# Tuning a nanobody against an Acuticoccus phosphatase

The target is a serine/threonine protein phosphatase from Acuticoccus.

Target sequence: MNADLPEGVRVYAIGDVHGCAKMLDRLLALIDEDLAADPATSVVEVFLGDYVDRGPDCAAVLKRVGEEVPGRERVRLMGNHEQAMIAALADGTMMSRWLAFGGDATLRSYGIEPNDWKHDPQALQPIVQSVLPRRDLELLTRLAYSHRIGGVIFVHAGIRPGVPLEEQSSSDMIWIREEFLTHSGPFPAFVVHGHTPVDAPEVTPWRANVDTGAVYGGALTAIVLEAGRRHRFLSVPHG

Starting nanobody, numbered sequentially rather than by an antibody scheme: QVQLQESGGGLVQAGGSLRLSCAASGNISDGDPMGWYRQAPGKEREFVAAIDYYGYTNYADSVKGRFTISRDNAKNTVYLQMNSLKPEDTAVYYCASLFTDYWGQGTQVTVSS

Here is the predicted structure of the unmutated complex.
Amino acid sequence: MNADLPEGVRVYAIGDVHGCAKMLDRLLALIDEDLAADPATSVVEVFLGDYVDRGPDCAAVLKRVGEEVPGRERVRLMGNHEQAMIAALADGTMMSRWLAFGGDATLRSYGIEPNDWKHDPQALQPIVQSVLPRRDLELLTRLAYSHRIGGVIFVHAGIRPGVPLEEQSSSDMIWIREEFLTHSGPFPAFVVHGHTPVDAPEVTPWRANVDTGAVYGGALTAIVLEAGRRHRFLSVPHG
Amino acid sequence: QVQLQESGGGLVQAGGSLRLSCAASGNISDGDPMGWYRQAPGKEREFVAAIDYYGYTNYADSVKGRFTISRDNAKNTVYLQMNSLKPEDTAVYYCASLFTDYWGQGTQVTVSS
């Protein structure tokens, strides 16, 4: 498909990372190589959410996502896993639920063993706040629920059919699955999303899913969008 | 609105097995992760196991290797297979949706020595 983007803008949108820091490094290197071989006037990297939980090095992923790269705009979206983490940091009664959802892997990546607190997981709240680098805590406060470039909207999960973009709920944008995925369109914009893992990246006339299940043994995938060109994928295999 | 209904609790001898079921009626928000928690008399409620829509599982250390959580998305039902039961597993077991905060009424599991 040919994306409805401003002339001269190239977008790389990166699917769910879930702590797969080595795969993210390799994918970012592929993006560098793509730009070196075929430069673009304006470059936007969109991180679609779900940087943390389940995978081996969530701390390294947050650090990489938070870094600025000269000559590139970086957009960092909220995933449902980041929202669960933020909720647990704000309210210790949510800590047990976040840990059950994969937050235990996130804490281990920061050198915190959640099992040491199995009888009082709420006590982890102030500990996590003191251990996490300020840059990571600040990054979590700046995550957006969606981002629009021309006729394309970037969102972690999707949008609710039949609802105008300005009326979309934040909960739907990070949690929706079946109602969005099974809808044949139209949508008010072309939707680039992750959240629901697929074996290979999917493109329909109305949406692209780039969550190829990196943490589950699949690839880590970026979609490449540019006005006047067909979409492309960059992928790195699990490992 | 969502209702969670547990079943399968009861009395069992140590070393025995039970299988708990949690049937959800209504619309669980788009694969919200489901979990089992338990509360023994005089203790606080504690995490047992969780499963997401795509089969990612997490277990408390005290039950790893003995308990298995599974999910049938078509039936909107979550199961907890409990093997090698110990008297310390005695509790009321609750099914919950982790992020939409629905809870079942609980089912009693009693493990005799």

All structures and outcomes here are computed predictions, judged at the binding interface rather than measured.

## Y56D

Problem: Would Y56D, in CDR2, make the binder better?

Solution: Probably not; it looks worse. The binder's Tyr56 rests against target Arg54 and Gly102, whereas Asp56 finds no lasting partner. Binder Asn58 also loses its hydrogen bonds to the target backbone, and new contacts from binder Ser29 do not compensate. A ring's broad surface seems more useful here than a negative charge. The starting design remains the parent.

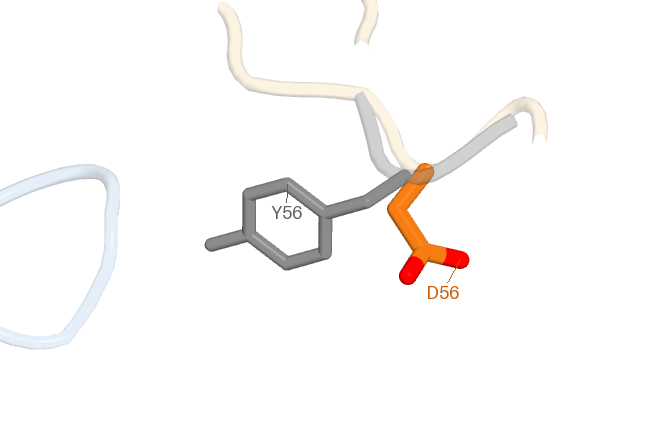
Y56D, with the old binder laid onto the new pose, the old side chain gray and the new one orange; target residues, blue in other close-ups, are too distant to draw. Only one of the repeated predictions is pictured each time, with dashes for its possible hydrogen bonds; some don't hold up in repeat predictions, and the text doesn't count them.

## D30F/N58K

Problem: Is the D30F/N58K candidate predicted to bind more strongly than the parent?

Solution: No, it is predicted to be much weaker. In the parent, Asp30 touches target Arg177, while Asn58 hydrogen-bonds to target Asp104 and the backbone of Leu99 and Ala100. The candidate cannot be placed reliably. Lysine may be unable to reproduce the short amide's bonds, but either substitution could be responsible.

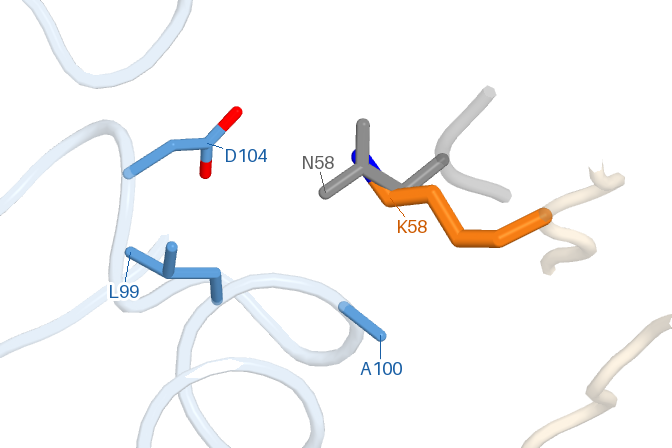
N58K beside target Leu99, Ala100 and Asp104.

## D101W

Problem: In which direction is D101W, in CDR3, expected to shift affinity?

Solution: Downward; predicted affinity drops. Binder Asp101 forms a salt bridge with target Arg97, and with tryptophan the pose becomes uncertain. Aromatic rings can stack on arginine, but this site apparently prefers an opposite charge.

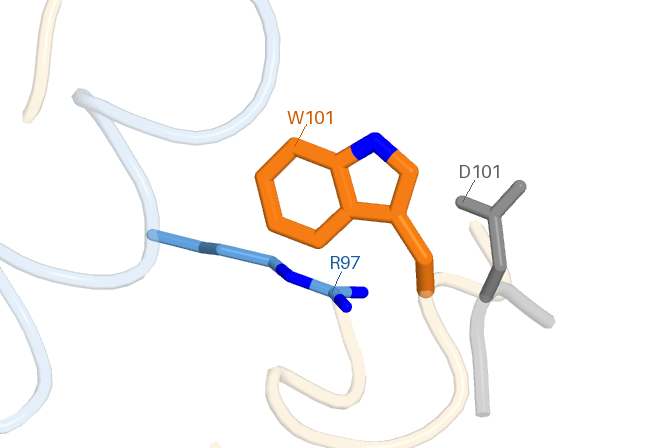
D101W beside target Arg97.

## P33M/D52M

Problem: Judge the P33M/D52M candidate: does modelled binding drop?

Solution: Yes, it drops sharply in the model. Binder Pro33 sits against target Phe101 and Trp175, and binder Asp52 pairs with the charge of target Arg54. No dependable pose emerges with the two methionines. Flexible, neutral chains replace a compact ring and an acid at once, so their costs cannot be separated.

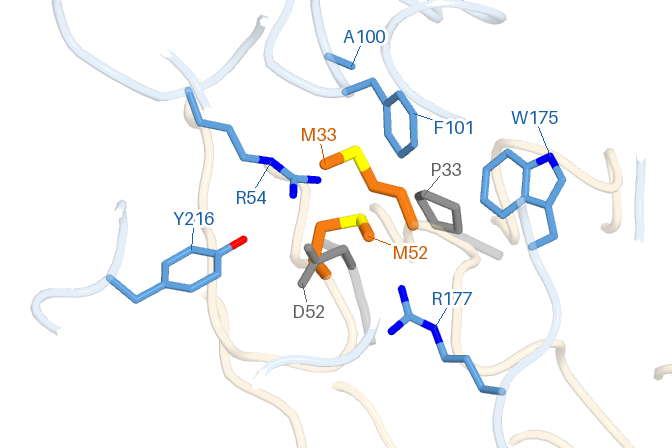
P33M/D52M among target residues including Arg54, Phe101, Trp175 and Arg177.

## Y54D/Y56K

Problem: Would Y54D/Y56K improve the binder?

Solution: Probably not; the prediction is worse. Binder Tyr54 lies against target Arg177, Thr196 and Pro197, and binder Tyr56 against target Arg54 and Gly102. In the candidate the pose shifts: Asp54 has no consistent contact, and Lys56 only grazes target Ala100. Binder Phe47 and Asn58 lose contacts just as they do with Y56D, hinting that removing the ring at 56 contributes, though neither substitution is isolated here.

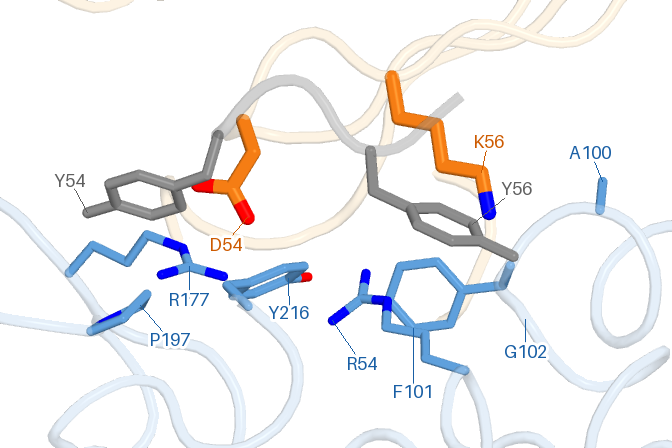
Y54D/Y56K among target residues including Arg54, Ala100, Arg177 and Pro197.

## P33V

Problem: Is P33V, in CDR1, expected to give a stronger binder than the parent?

Solution: No, a weaker one is predicted. Binder Pro33 touches both Phe101 and Trp175 of the target, while valine keeps only Phe101. Binder Asp52 gains a hydrogen bond to target Tyr216, but binder Asn58 loses one to target Ala100. Proline's ring probably fits this aromatic pair better than a branched chain of similar size.

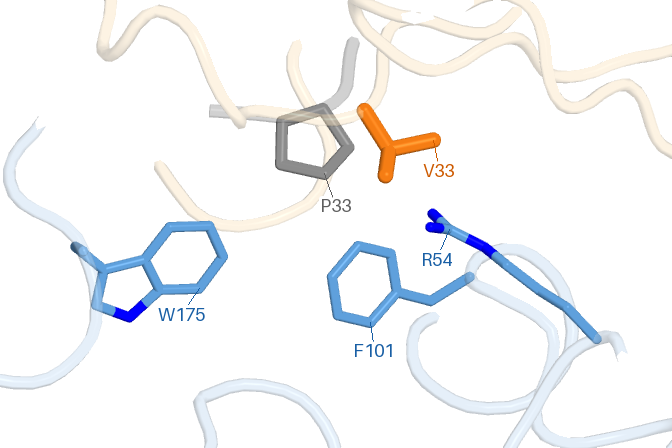
P33V with target Arg54, Phe101 and Trp175.

## Y56W/F99Y

Problem: Which way does Y56W/F99Y move predicted affinity?

Solution: Upward; affinity is expected to rise. Binder Trp56 keeps the tyrosine's contacts with target Arg54 and Gly102 and adds Phe101 and Tyr216. Binder Phe99 touches target Ala84, Met94, Arg97, Phe101 and Trp175, whereas Tyr99 concentrates on Trp175 and hydrogen-bonds to it. Elsewhere, binder Asp52 gains a hydrogen bond to target Tyr216, and binder Asp30 nears the like charge of target Glu178.

The larger ring at 56 plausibly helps by covering more surface, but the credit belongs to the pair. This candidate becomes the parent.

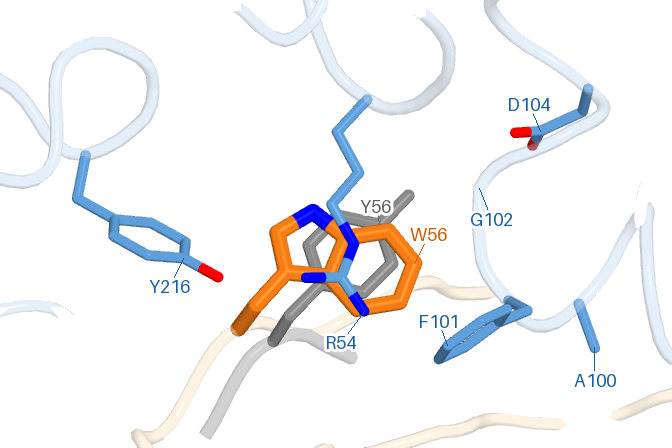
Y56W among target residues including Arg54, Phe101, Gly102 and Tyr216.

## D30G

Problem: Judge the D30G candidate: does predicted binding fall?

Solution: No, it holds about steady in the model. Binder Asp30 touches target Arg177 and Glu178, putting two acids close together. Glycine instead hydrogen-bonds to Arg177 through its backbone. Lost packing may be balanced by this bond and by reduced repulsion. The parent keeps Asp30.

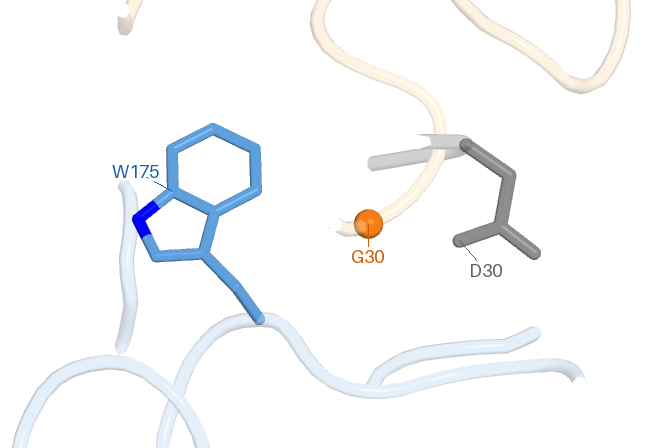
D30G near target Trp175, with the old binder laid onto the new pose.

## A50L

Problem: Would A50L, in CDR2, make the binder better?

Solution: Probably, yes; the prediction improves. Binder Ala50 reaches only target Ala100, while leucine also reaches Phe101. Among other adjustments, binder Leu98 moves its packing from target Ala100 to Arg97 and Phe101, and binder Asp52 loses its bond to target Tyr216. The longer hydrophobic chain likely fills spare room beside the target's phenyl ring. A50L joins the parent.

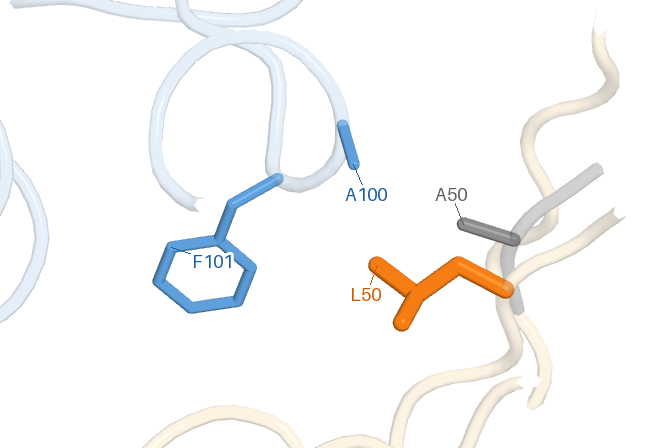
A50L with target Ala100 and Phe101.

## D30N/N58M

Problem: Is the D30N/N58M candidate modelled as a stronger binder than the parent?

Solution: No, it is modelled as far weaker. The parent's Asp30 touches target Arg177 and hydrogen-bonds to the backbone of target Glu178, and its Asn58 bonds to the backbone of target Ala100. The candidate has no trustworthy pose. Position 30 tolerates glycine in an earlier parent, so suspicion falls on losing Asn58, although that change is not tested alone.

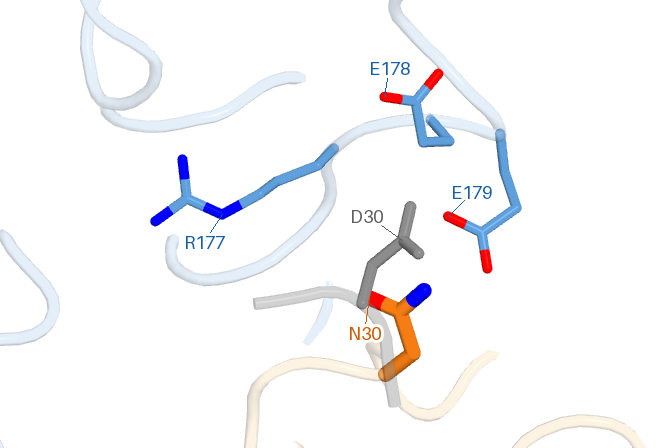
D30N beside target Arg177, Glu178 and Glu179.

## Y99P

Problem: In which direction does Y99P shift computed affinity?

Solution: Steeply downward, by the prediction. In the current parent, Tyr99 nestles among target Met94, Arg97, Phe101 and Trp175. With proline, the binder's placement is unresolved. Proline removes the aromatic surface and restricts the backbone, and either effect could disrupt the fit of CDR3.

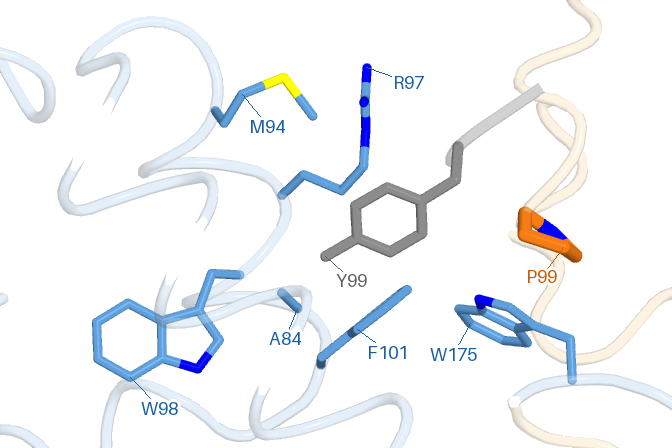
Y99P among target residues including Met94, Arg97, Phe101 and Trp175.

## Y54D

Problem: Judge Y54D on its own: does modelled binding drop?

Solution: No, predicted binding climbs greatly. Binder Tyr54 touches target Arg177 and Thr196 and hydrogen-bonds to Glu178. Aspartate changes partners, settling against target Pro197 and Tyr216 and hydrogen-bonding to the latter. The short acid may fit this spot better, and could benefit from the target's nearby arginines.

The same substitution finds no stable contact in Y54D/Y56K, so its value seems to depend on its neighbours, perhaps including binder Trp56. Y54D is carried forward.

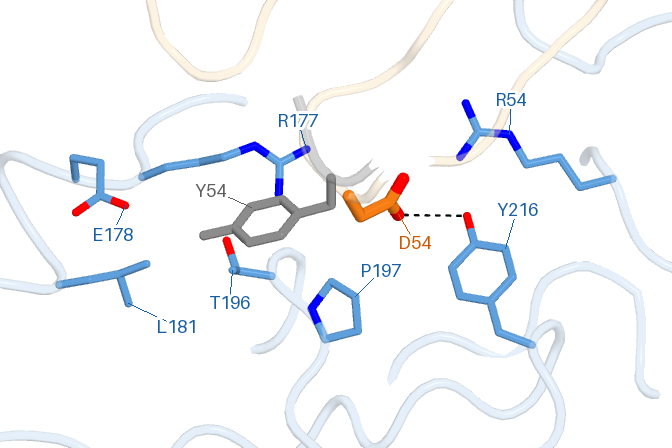
Y54D among target residues including Arg177, Glu178, Thr196, Pro197 and Tyr216.

## L98M

Problem: Would L98M, in CDR3, make a better binder?

Solution: Probably not; it looks far worse. Like binder Leu98, methionine touches target Arg97 and Phe101, but its backbone no longer hydrogen-bonds to Arg97. Binder Tyr99 also loses touch with target Met94. Branched leucine may hold the loop in a better position, though these modest changes do not fully explain so large a decline.

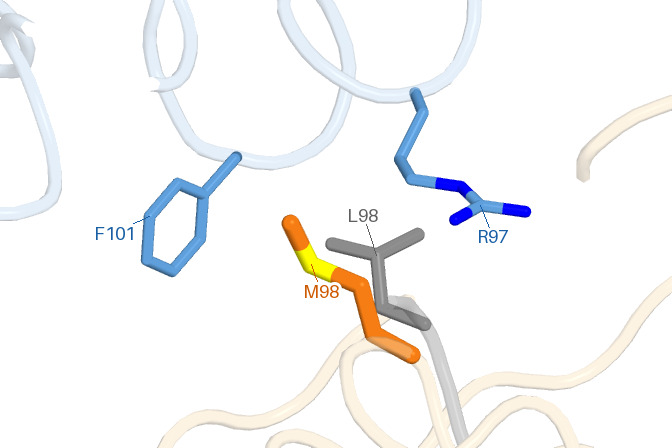
L98M with target Arg97 and Phe101.

## D52N

Problem: Is the D52N candidate predicted to bind more tightly than the parent?

Solution: No, much weaker binding is predicted. Binder Asp52 now forms salt bridges with both Arg54 and Arg177 of the target, and asparagine leaves the pose in doubt. Because the amide is nearly the same size but neutral, the negative charge is probably what matters.

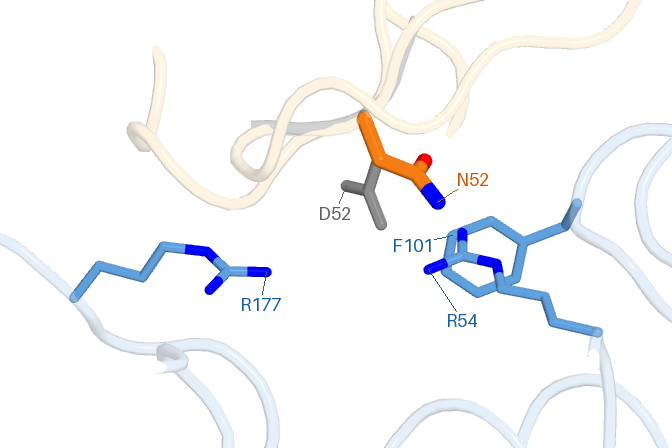
D52N laid onto the earlier design's pose, with target Arg54, Phe101 and Arg177.

## L50G

Problem: Which way is L50G expected to move affinity?

Solution: Downward; computed affinity falls a long way. Binder Leu50 covers target Ala100 and Phe101, while glycine holds neither. Binder Leu98 also loses its grip on target Arg97 and Phe101, despite new hydrogen bonds elsewhere. Together with A50L, this suggests that hydrophobic bulk at 50 both meets the target and supports CDR3.

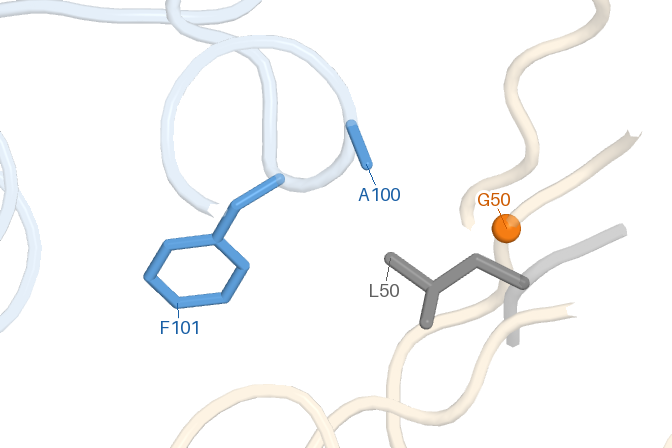
L50G with target Ala100 and Phe101.

## Y99E

Problem: Judge the Y99E candidate: does predicted binding decline?

Solution: Yes, it declines heavily in the model. Binder Tyr99 contacts target Met94, Arg97, Phe101 and Trp175, but glutamate retains only Trp175 and forms no salt bridge with Arg97. Binder Trp56 also loses target Ala100. This largely nonpolar patch probably suits a ring far better than a charge that prefers water.

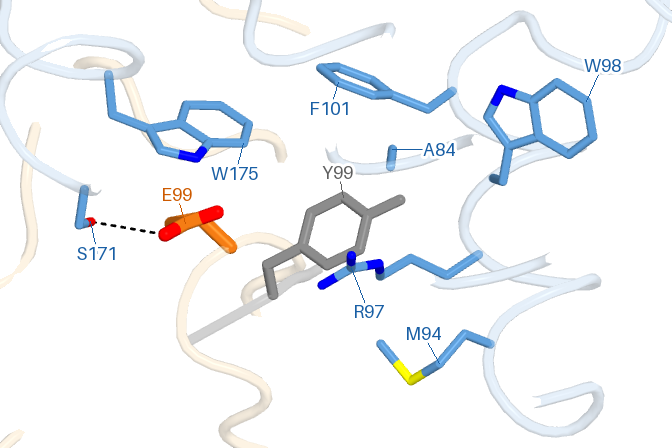
Y99E among target residues including Met94, Arg97, Phe101 and Trp175.

## D32F/P33Y

Problem: Would D32F/P33Y make the binder better?

Solution: Probably not; it looks much worse. Binder Asp32 only brushes target Trp175, while binder Pro33 fits against that residue and target Phe101. The candidate yields no convincing pose. Two large rings may crowd this surface, but their separate effects are unknown. The parent stands.

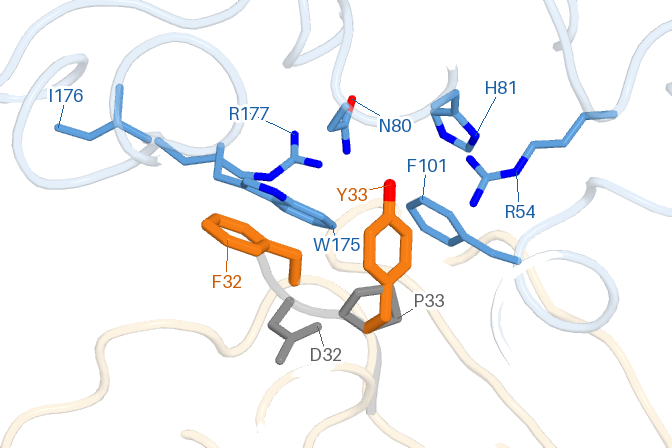
D32F/P33Y laid onto the earlier design's pose, near target residues including Phe101, Trp175 and Ile176.

## A50L/Y54D/Y56W/F99Y

The best design overall carries these four substitutions. It is predicted to bind far better than the starting nanobody, and its interface is modelled with confidence.

Final sequence: QVQLQESGGGLVQAGGSLRLSCAASGNISDGDPMGWYRQAPGKEREFVALIDYDGWTNYADSVKGRFTISRDNAKNTVYLQMNSLKPEDTAVYYCASLYTDYWGQGTQVTVSS

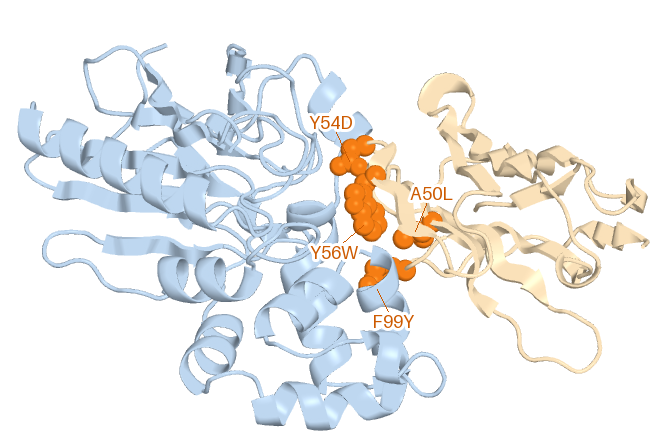
The whole final complex, with the target pale blue, the binder pale orange and the side chains that differ from the start as orange spheres.

The predictions favor close nonpolar packing around target Ala100, Phe101 and Trp175. The binder supplies it with a compact proline at 33, leucines at 50 and 98, and aromatic rings at 56 and 99, where tryptophan and tyrosine are favored as a pair.

Around that core, they favor well-placed polar groups. Binder Asp52 bridges target Arg54 and Arg177, binder Asp101 pairs with target Arg97, and binder Asn58 bonds to the backbone of target Ala100. With the other three substitutions present, binder Asp54 adds a bond to target Tyr216. Binder position 30 appears less demanding, since it accepts glycine.

The predictions argue against neutralizing binder positions 52 or 101, putting charges in place of the rings at 56 or 99, introducing proline at 99, or stripping the side chain from 50. Replacing Asn58 looks risky, though that evidence comes only from paired substitutions. Even hydrophobic swaps of similar size at 33 and 98 are disfavored, so this target appears to need the shape of each side chain matched as well as its chemistry.